# Mutating a nanobody against a DUF1330 protein

The target is a DUF1330 domain-containing protein from Alphaproteobacteria.

Target sequence: MPKGYWVAHIDVEDTERYKDYIAANAAPFAEYGARFLVRGGRKEVREGQMRSRTVVIEFKDFETAKACYDSVAYQDAKALRDPVSAGDMEIIEGYGG

Starting nanobody, numbered sequentially: QVQLVESGGGLVQPGGSLRLSCAASGFTISEAIMTWVRQAPGKGPEWIAVITDNGLVFRTDSTKGRFTISRDNAKNTLYLQMTSLKPEDTALYYCAKQDFDGAPDDYRGPGTQVTVSS

Co-folded model of the target and the binder:
Amino acid sequence: MPKGYWVAHIDVEDTERYKDYIAANAAPFAEYGARFLVRGGRKEVREGQMRSRTVVIEFKDFETAKACYDSVAYQDAKALRDPVSAGDMEIIEGYGG
Amino acid sequence: QVQLVESGGGLVQPGGSLRLSCAASGFTISEAIMTWVRQAPGKGPEWIAVITDNGLVFRTDSTKGRFTISRDNAKNTLYLQMTSLKPEDTALYYCAKQDFDGAPDDYRGPGTQVTVSS
Repeated sequence: MPKGYWVAHIDVEDTERYKDYIAANAAPFAEYGARFLVRGGRKEVREGQMRSRTVVIEFKDFETAKACYDSVAYQDAKALRDPVSAGDMEIIEGYGG
Repeated sequence: QVQLVESGGGLVQPGGSLRLSCAASGFTISEAIMTWVRQAPGKGPEWIAVITDNGLVFRTDSTKGRFTISRDNAKNTLYLQMTSLKPEDTALYYCAKQDFDGAPDDYRGPGTQVTVSS
């Protein structure tokens, strides 16, 4: 089964208040089996433009990745990050091979 | 070096109470996001509660308000007060420090076992 992924590029505008989102998202991420592959790691932009922080999260499958995003718990967490960050985020299916 | 050491687990009868402790060293607990997580055999980790650096608390609904996270900044120690314990609360309980750019459990302790049985 192909994995499901969140791929996000984010500018964090208030790092102290972004911590509230980090705290709030831990429960839904644990419930849905989220596994961070990239979490704001060092990067070098070689072509184009990218927001400063990149996050890649792996889930069991595409439907699970969607269910986490659509969950009440995650949407409540998202409400904490929206006013203090700007970003682009997609849910995408992995290459199963 | 960041270290977290849990204590206070053990065997307890249904309906009983326990207070788990998490002694922190190598960082100031009041400046961190701190969490409690439990893991029962054969299950994935279940998130219990978190307290933020500014004291905001989030709790899982699954414990129905029976568990309360707190900290003592002078002792650099995190607590989980557990009441009305049930057999389904049987698990390894561990605390974790959440860094902004680190993995959620990069800094976790070895855990303390809680067993609820008659």

All structures and outcomes here come from a structural model and are plausible predictions, not measurements.

## Trial 1: T52R

Problem: T52 in the binder's CDR2 only grazes target D20 and A23. What does arginine do here?

Solution: T52R is computed to be neutral, so the starting design remains the reference. Arginine forms salt bridges with target E16 and D20, but its proximity to positive K19 and lost packing by binder L56 and F58 may cancel the gain.

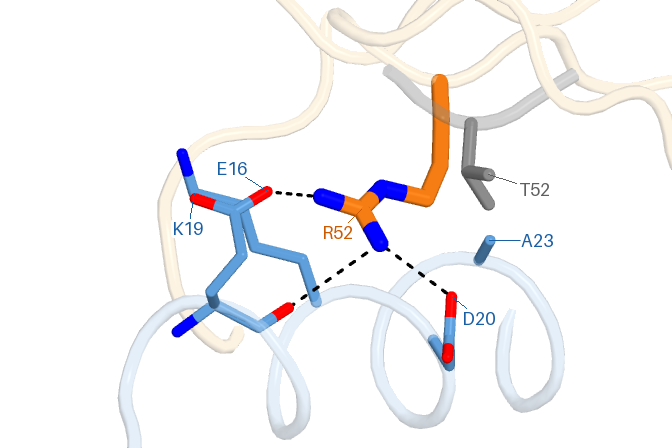
T52R beside target E16, K19, D20 and A23, with the old side chain gray, the new one orange and target residues blue. Dashes in these pictures mark polar contacts in a single prediction; the text follows the consensus of the predictions, so the two can differ.

## Trial 2: D53P

Problem: Binder D53 in CDR2 forms a salt bridge with target K19 but lies near negative E16. How does proline fare?

Solution: D53P is computed to be favorable and enters the reference. Proline rests against target K19, while binder T52 and N54 gain hydrogen bonds to target D20. Removing charge repulsion and stiffening the loop may both help.

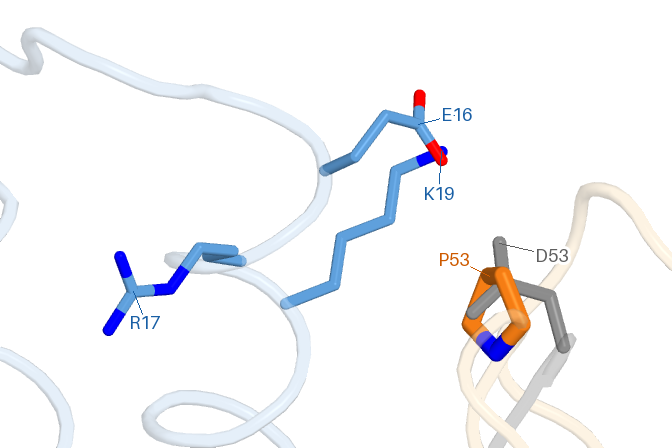
D53P beside target E16, R17 and K19.

## Trial 3: E31Q/L56H

Problem: Binder E31 in CDR1 makes a backbone hydrogen bond to target K19, and L56 in CDR2 leans on target D20. What happens with glutamine and histidine, respectively?

Solution: The pair is computed to be unfavorable and is dropped. Both contacts persist, and histidine adds a hydrogen bond to target D20, so the contacts do not explain the decline.

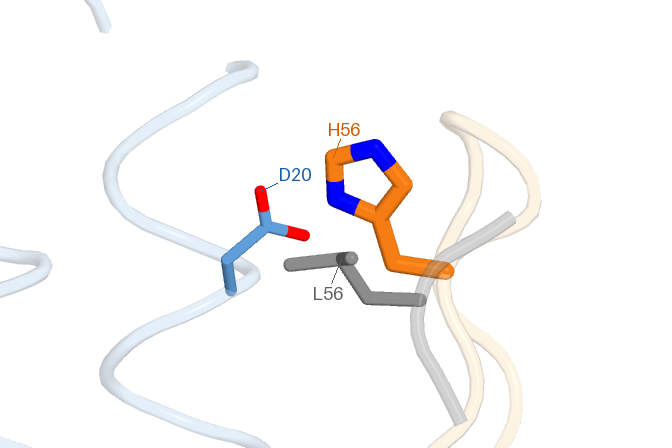
L56H beside target D20.

## Trial 4: F100I

Problem: Binder F100 in CDR3 touches target V12, Y18, K19, I22 and R53. What follows from the smaller isoleucine?

Solution: The reference takes on F100I, which is computed to be favorable. Isoleucine keeps this packing except at V12, and its backbone hydrogen-bonds to target R39 and R53. Binder D99 and G102 gain backbone bonds to R39, suggesting that a compact side chain lets the loop settle better.

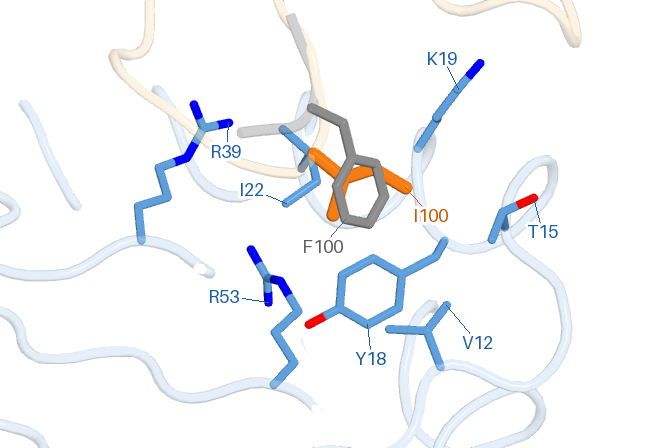
F100I among target V12, T15, Y18, K19, I22, R39 and R53.

## Trial 5: L56V

Problem: Binder L56 lies against target D20. Does shortening it to valine matter?

Solution: L56V is computed to be unfavorable, so leucine stays. Valine still touches D20, leaving the cause unclear, though leucine's shape may fit better than either valine's or histidine's.

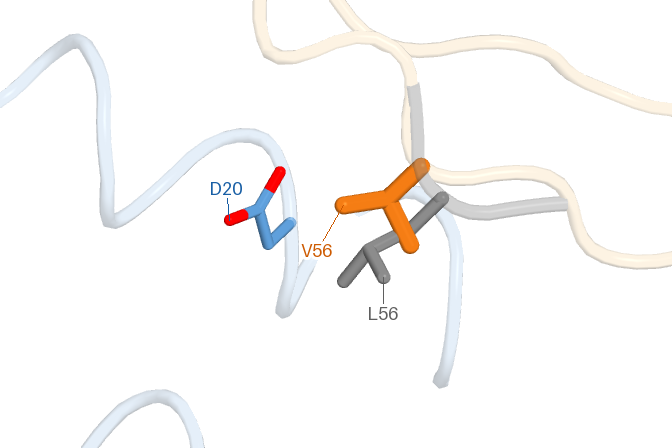
L56V beside target D20.

## Trial 6: I100E/D101W

Problem: Binder I100 contacts target Y18, K19, I22, R39 and R53, while binder D101 touches target G40 and forms a salt bridge with R53. How do glutamate and tryptophan compare?

Solution: Together they are computed to be unfavorable, and neither is kept. Glutamate finds no stable contact, while tryptophan meets target V12, T15 and R53. The salt bridge and backbone bonds to target R39 disappear, probably loosening CDR3, but neither mutation can be blamed alone.

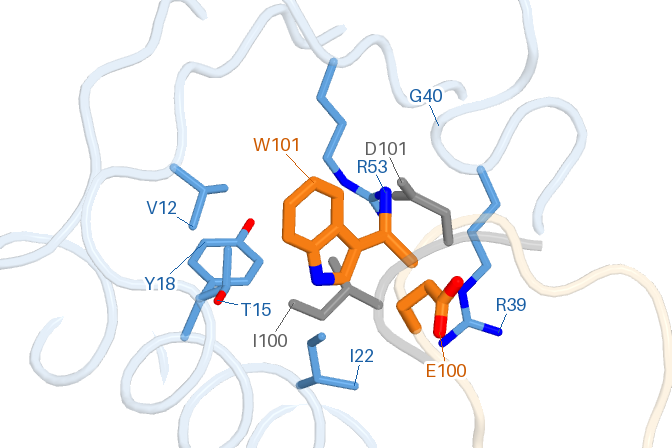
I100E/D101W among target V12, T15, Y18, I22, R39, G40 and R53.

## Trial 7: F58P

Problem: Binder F58 in CDR2 covers A23 and A24 on a target helix. What does proline change?

Solution: F58P is computed to be strongly unfavorable and is discarded. Proline still touches both alanines, but CDR3 loses backbone bonds to target R39, and binder Q98 replaces I100 against target I22. Losing the aromatic ring may shift how the whole nanobody sits.

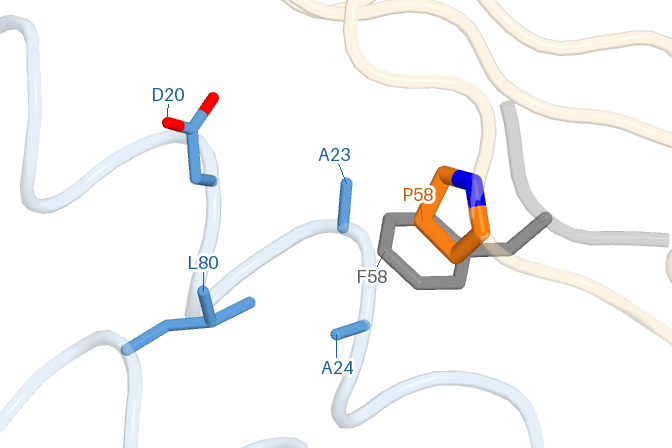
F58P beside target D20, A23, A24 and L80.

## Trial 8: D101E

Problem: Binder D101 touches target G40 and pairs with target R53. What if it is lengthened to glutamate?

Solution: The effect is computed to be neutral, and aspartate stays. The salt bridge goes, as does binder I100's bond to target R39. New contacts from binder Q98 to target R39 and binder P104 to target F36 may compensate.

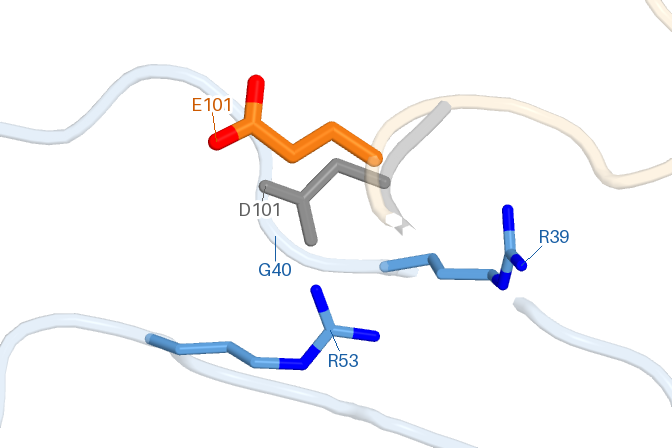
D101E beside target R39, G40 and R53.

## Trial 9: P53A/A103V

Problem: Binder P53 rests on target K19, and A103 in CDR3 brushes target R39. What comes of alanine and valine, respectively?

Solution: This combination is computed to be strongly unfavorable, leaving the reference unchanged. The model cannot place the nanobody reliably. A looser CDR2 or a crowded CDR3 could be responsible, but the trial does not separate them.

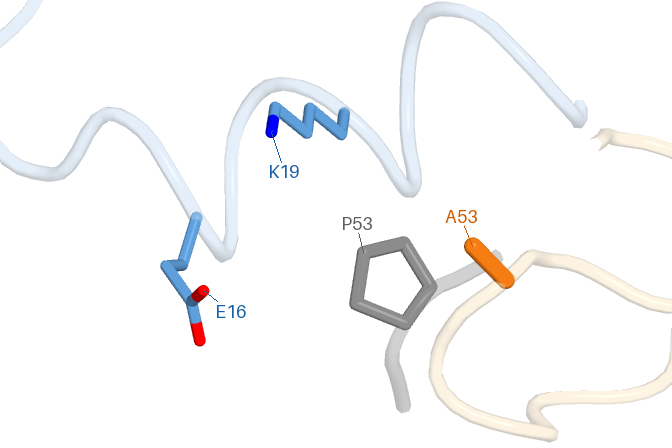
P53A beside target E16 and K19.

## Trial 10: N54R

Problem: Binder N54 in CDR2 hydrogen-bonds to target D20. How does arginine perform?

Solution: Computed to be favorable, N54R joins the reference. Arginine forms a salt bridge with D20 and lies along target E16 and R17, while binder P104 gains contact with target F36. Attraction to this acidic patch probably outweighs repulsion from R17.

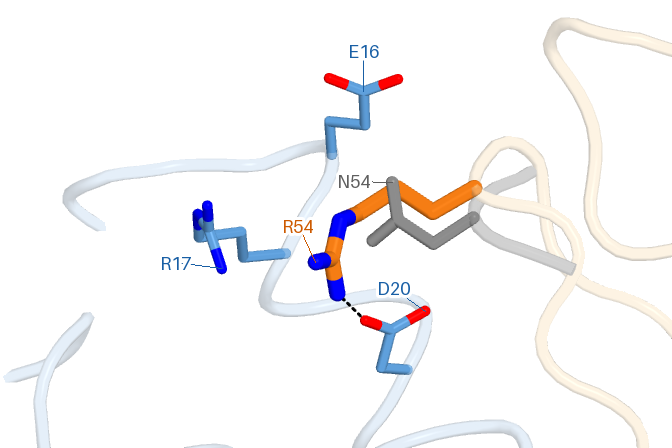
N54R beside target E16, R17 and D20.

## Trial 11: V57I

Problem: Binder V57 in CDR2 has no lasting contact with the target. What does isoleucine do?

Solution: V57I is computed to be neutral and is not adopted. Isoleucine also makes no stable contact, which probably explains the indifference.

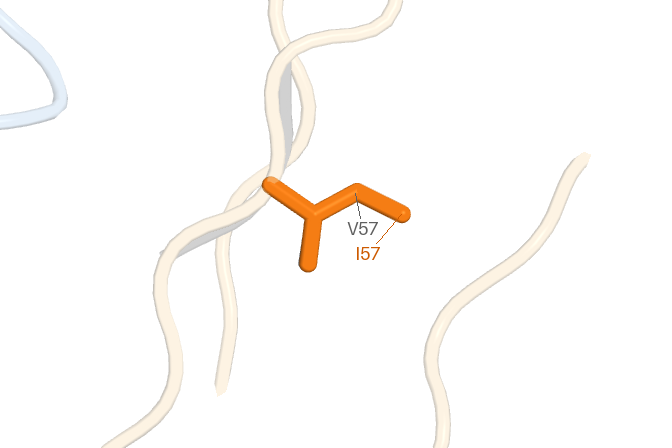
V57I, with no target residue close enough to draw.

## Trial 12: T52R

Problem: Binder T52 now touches and hydrogen-bonds to target D20. How does arginine fare in this setting?

Solution: Here T52R is computed to be strongly unfavorable and is rejected. No reliable bound arrangement emerges. Unlike in trial 1, the mutation removes a hydrogen bond and puts a bulky positive residue beside binder P53 and R54, which may explain the difference.

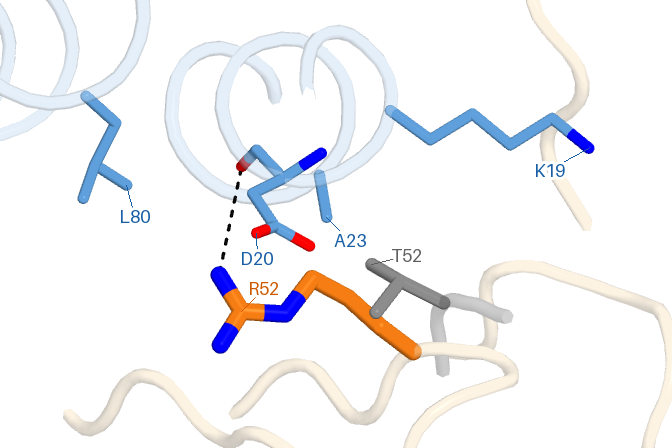
T52R beside target K19, D20, A23 and L80.

## Trial 13: P104F

Problem: Binder P104 in CDR3 sits against target F36. What is the effect of phenylalanine?

Solution: Proline stays, as the swap is computed to be neutral. Phenylalanine holds no consistent contact, suggesting that touching F36 contributes little.

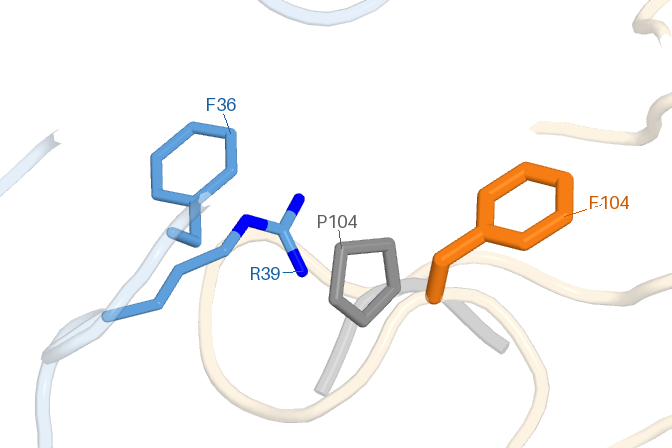
P104F beside target F36 and R39.

## Trial 14: F58H

Problem: Binder F58 lies over target A23 and A24. How does histidine's ring compare?

Solution: F58H is computed to be strongly unfavorable and is set aside. Histidine reaches both alanines, binder R54 adds packing against target D20, and binder P104 leaves target F36. These shifts explain little, but alongside F58P the result suggests that this site needs a large nonpolar ring.

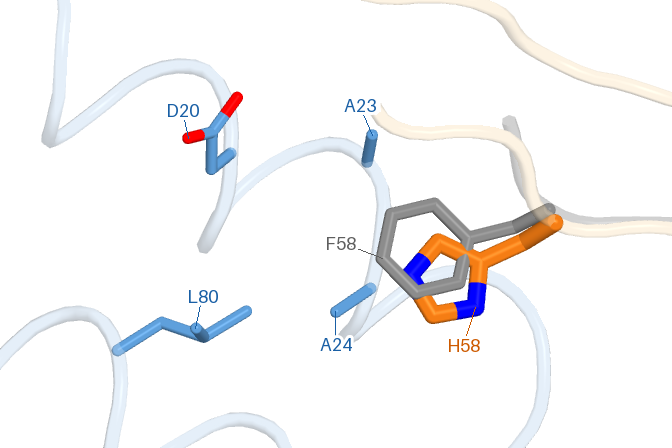
F58H beside target D20, A23, A24 and L80.

## Trial 15: T52S/Q98I

Problem: Binder T52 hydrogen-bonds to target D20, and Q98 in CDR3 skims target I22 and R39. What do serine and isoleucine, respectively, bring?

Solution: The pair is computed to be favorable and becomes part of the reference. Both positions keep their contacts. Binder I33 gains packing against target A23, and framework W47 against target A30, while binder R54 leaves target E16. The nanobody may sit better along the helix, though neither mutation can be credited alone.

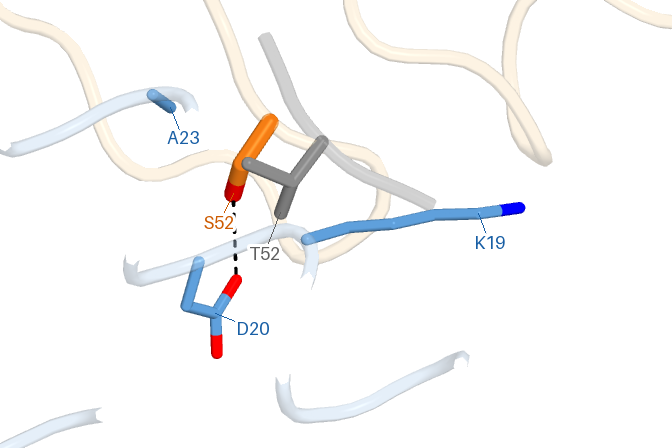
T52S beside target K19, D20 and A23.

## Trial 16: V57I

Problem: Binder V57 still lacks a stable target contact. Does isoleucine behave differently in the updated reference?

Solution: Again it is computed to be neutral, and valine remains. The likely reason is that neither side chain engages the target.

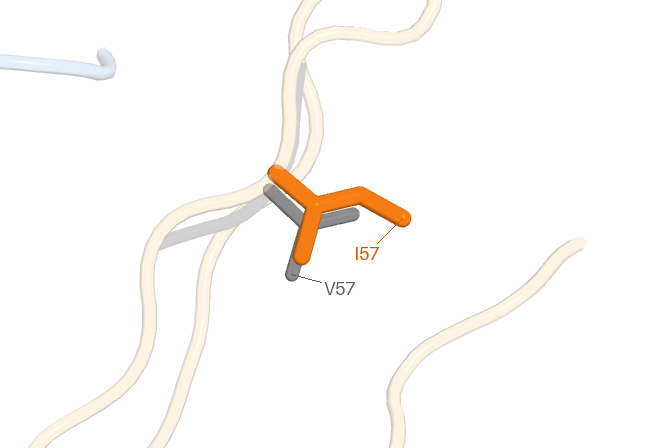
V57I, with no target residue within drawing range.

## The resulting design

The best design carries T52S/D53P/N54R/Q98I/F100I. It is computed to be strongly favorable relative to the start, with a confidently predicted interface.

Final sequence: QVQLVESGGGLVQPGGSLRLSCAASGFTISEAIMTWVRQAPGKGPEWIAVISPRGLVFRTDSTKGRFTISRDNAKNTLYLQMTSLKPEDTALYYCAKIDIDGAPDDYRGPGTQVTVSS

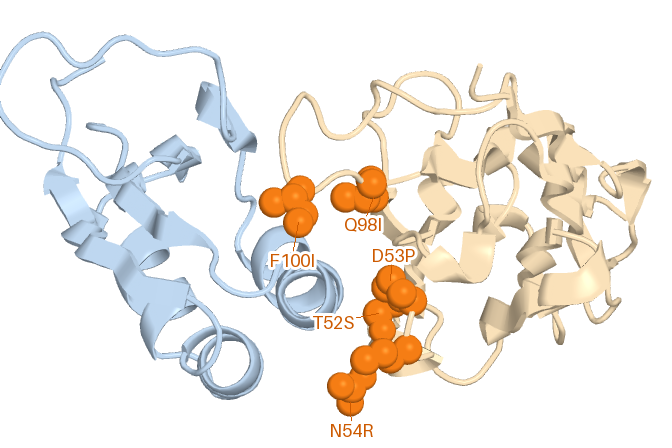
The final complex, with the target pale blue, the binder pale orange and side chains that differ from the start as orange spheres.

## What this target wants

Along the target's helical face from I22 to A30, the predictions favor nonpolar cover from binder I33, W47, V50 and F58. Around target K19 and D20, they favor a small hydroxyl side chain at binder position 52, proline at 53, arginine at 54 and leucine at 56.

In CDR3, they favor a compact hydrophobic residue at 100, with the loop's backbone bonding to target R39 and R53. Either acidic residue serves at binder position 101, and the mutations tried at 57 and 104 matter little.

The predictions argue against proline or histidine at binder position 58, valine at 56, and arginine at 52 once P53 and R54 are present. They also disfavor E31Q/L56H, I100E/D101W and P53A/A103V, each tested only as a pair.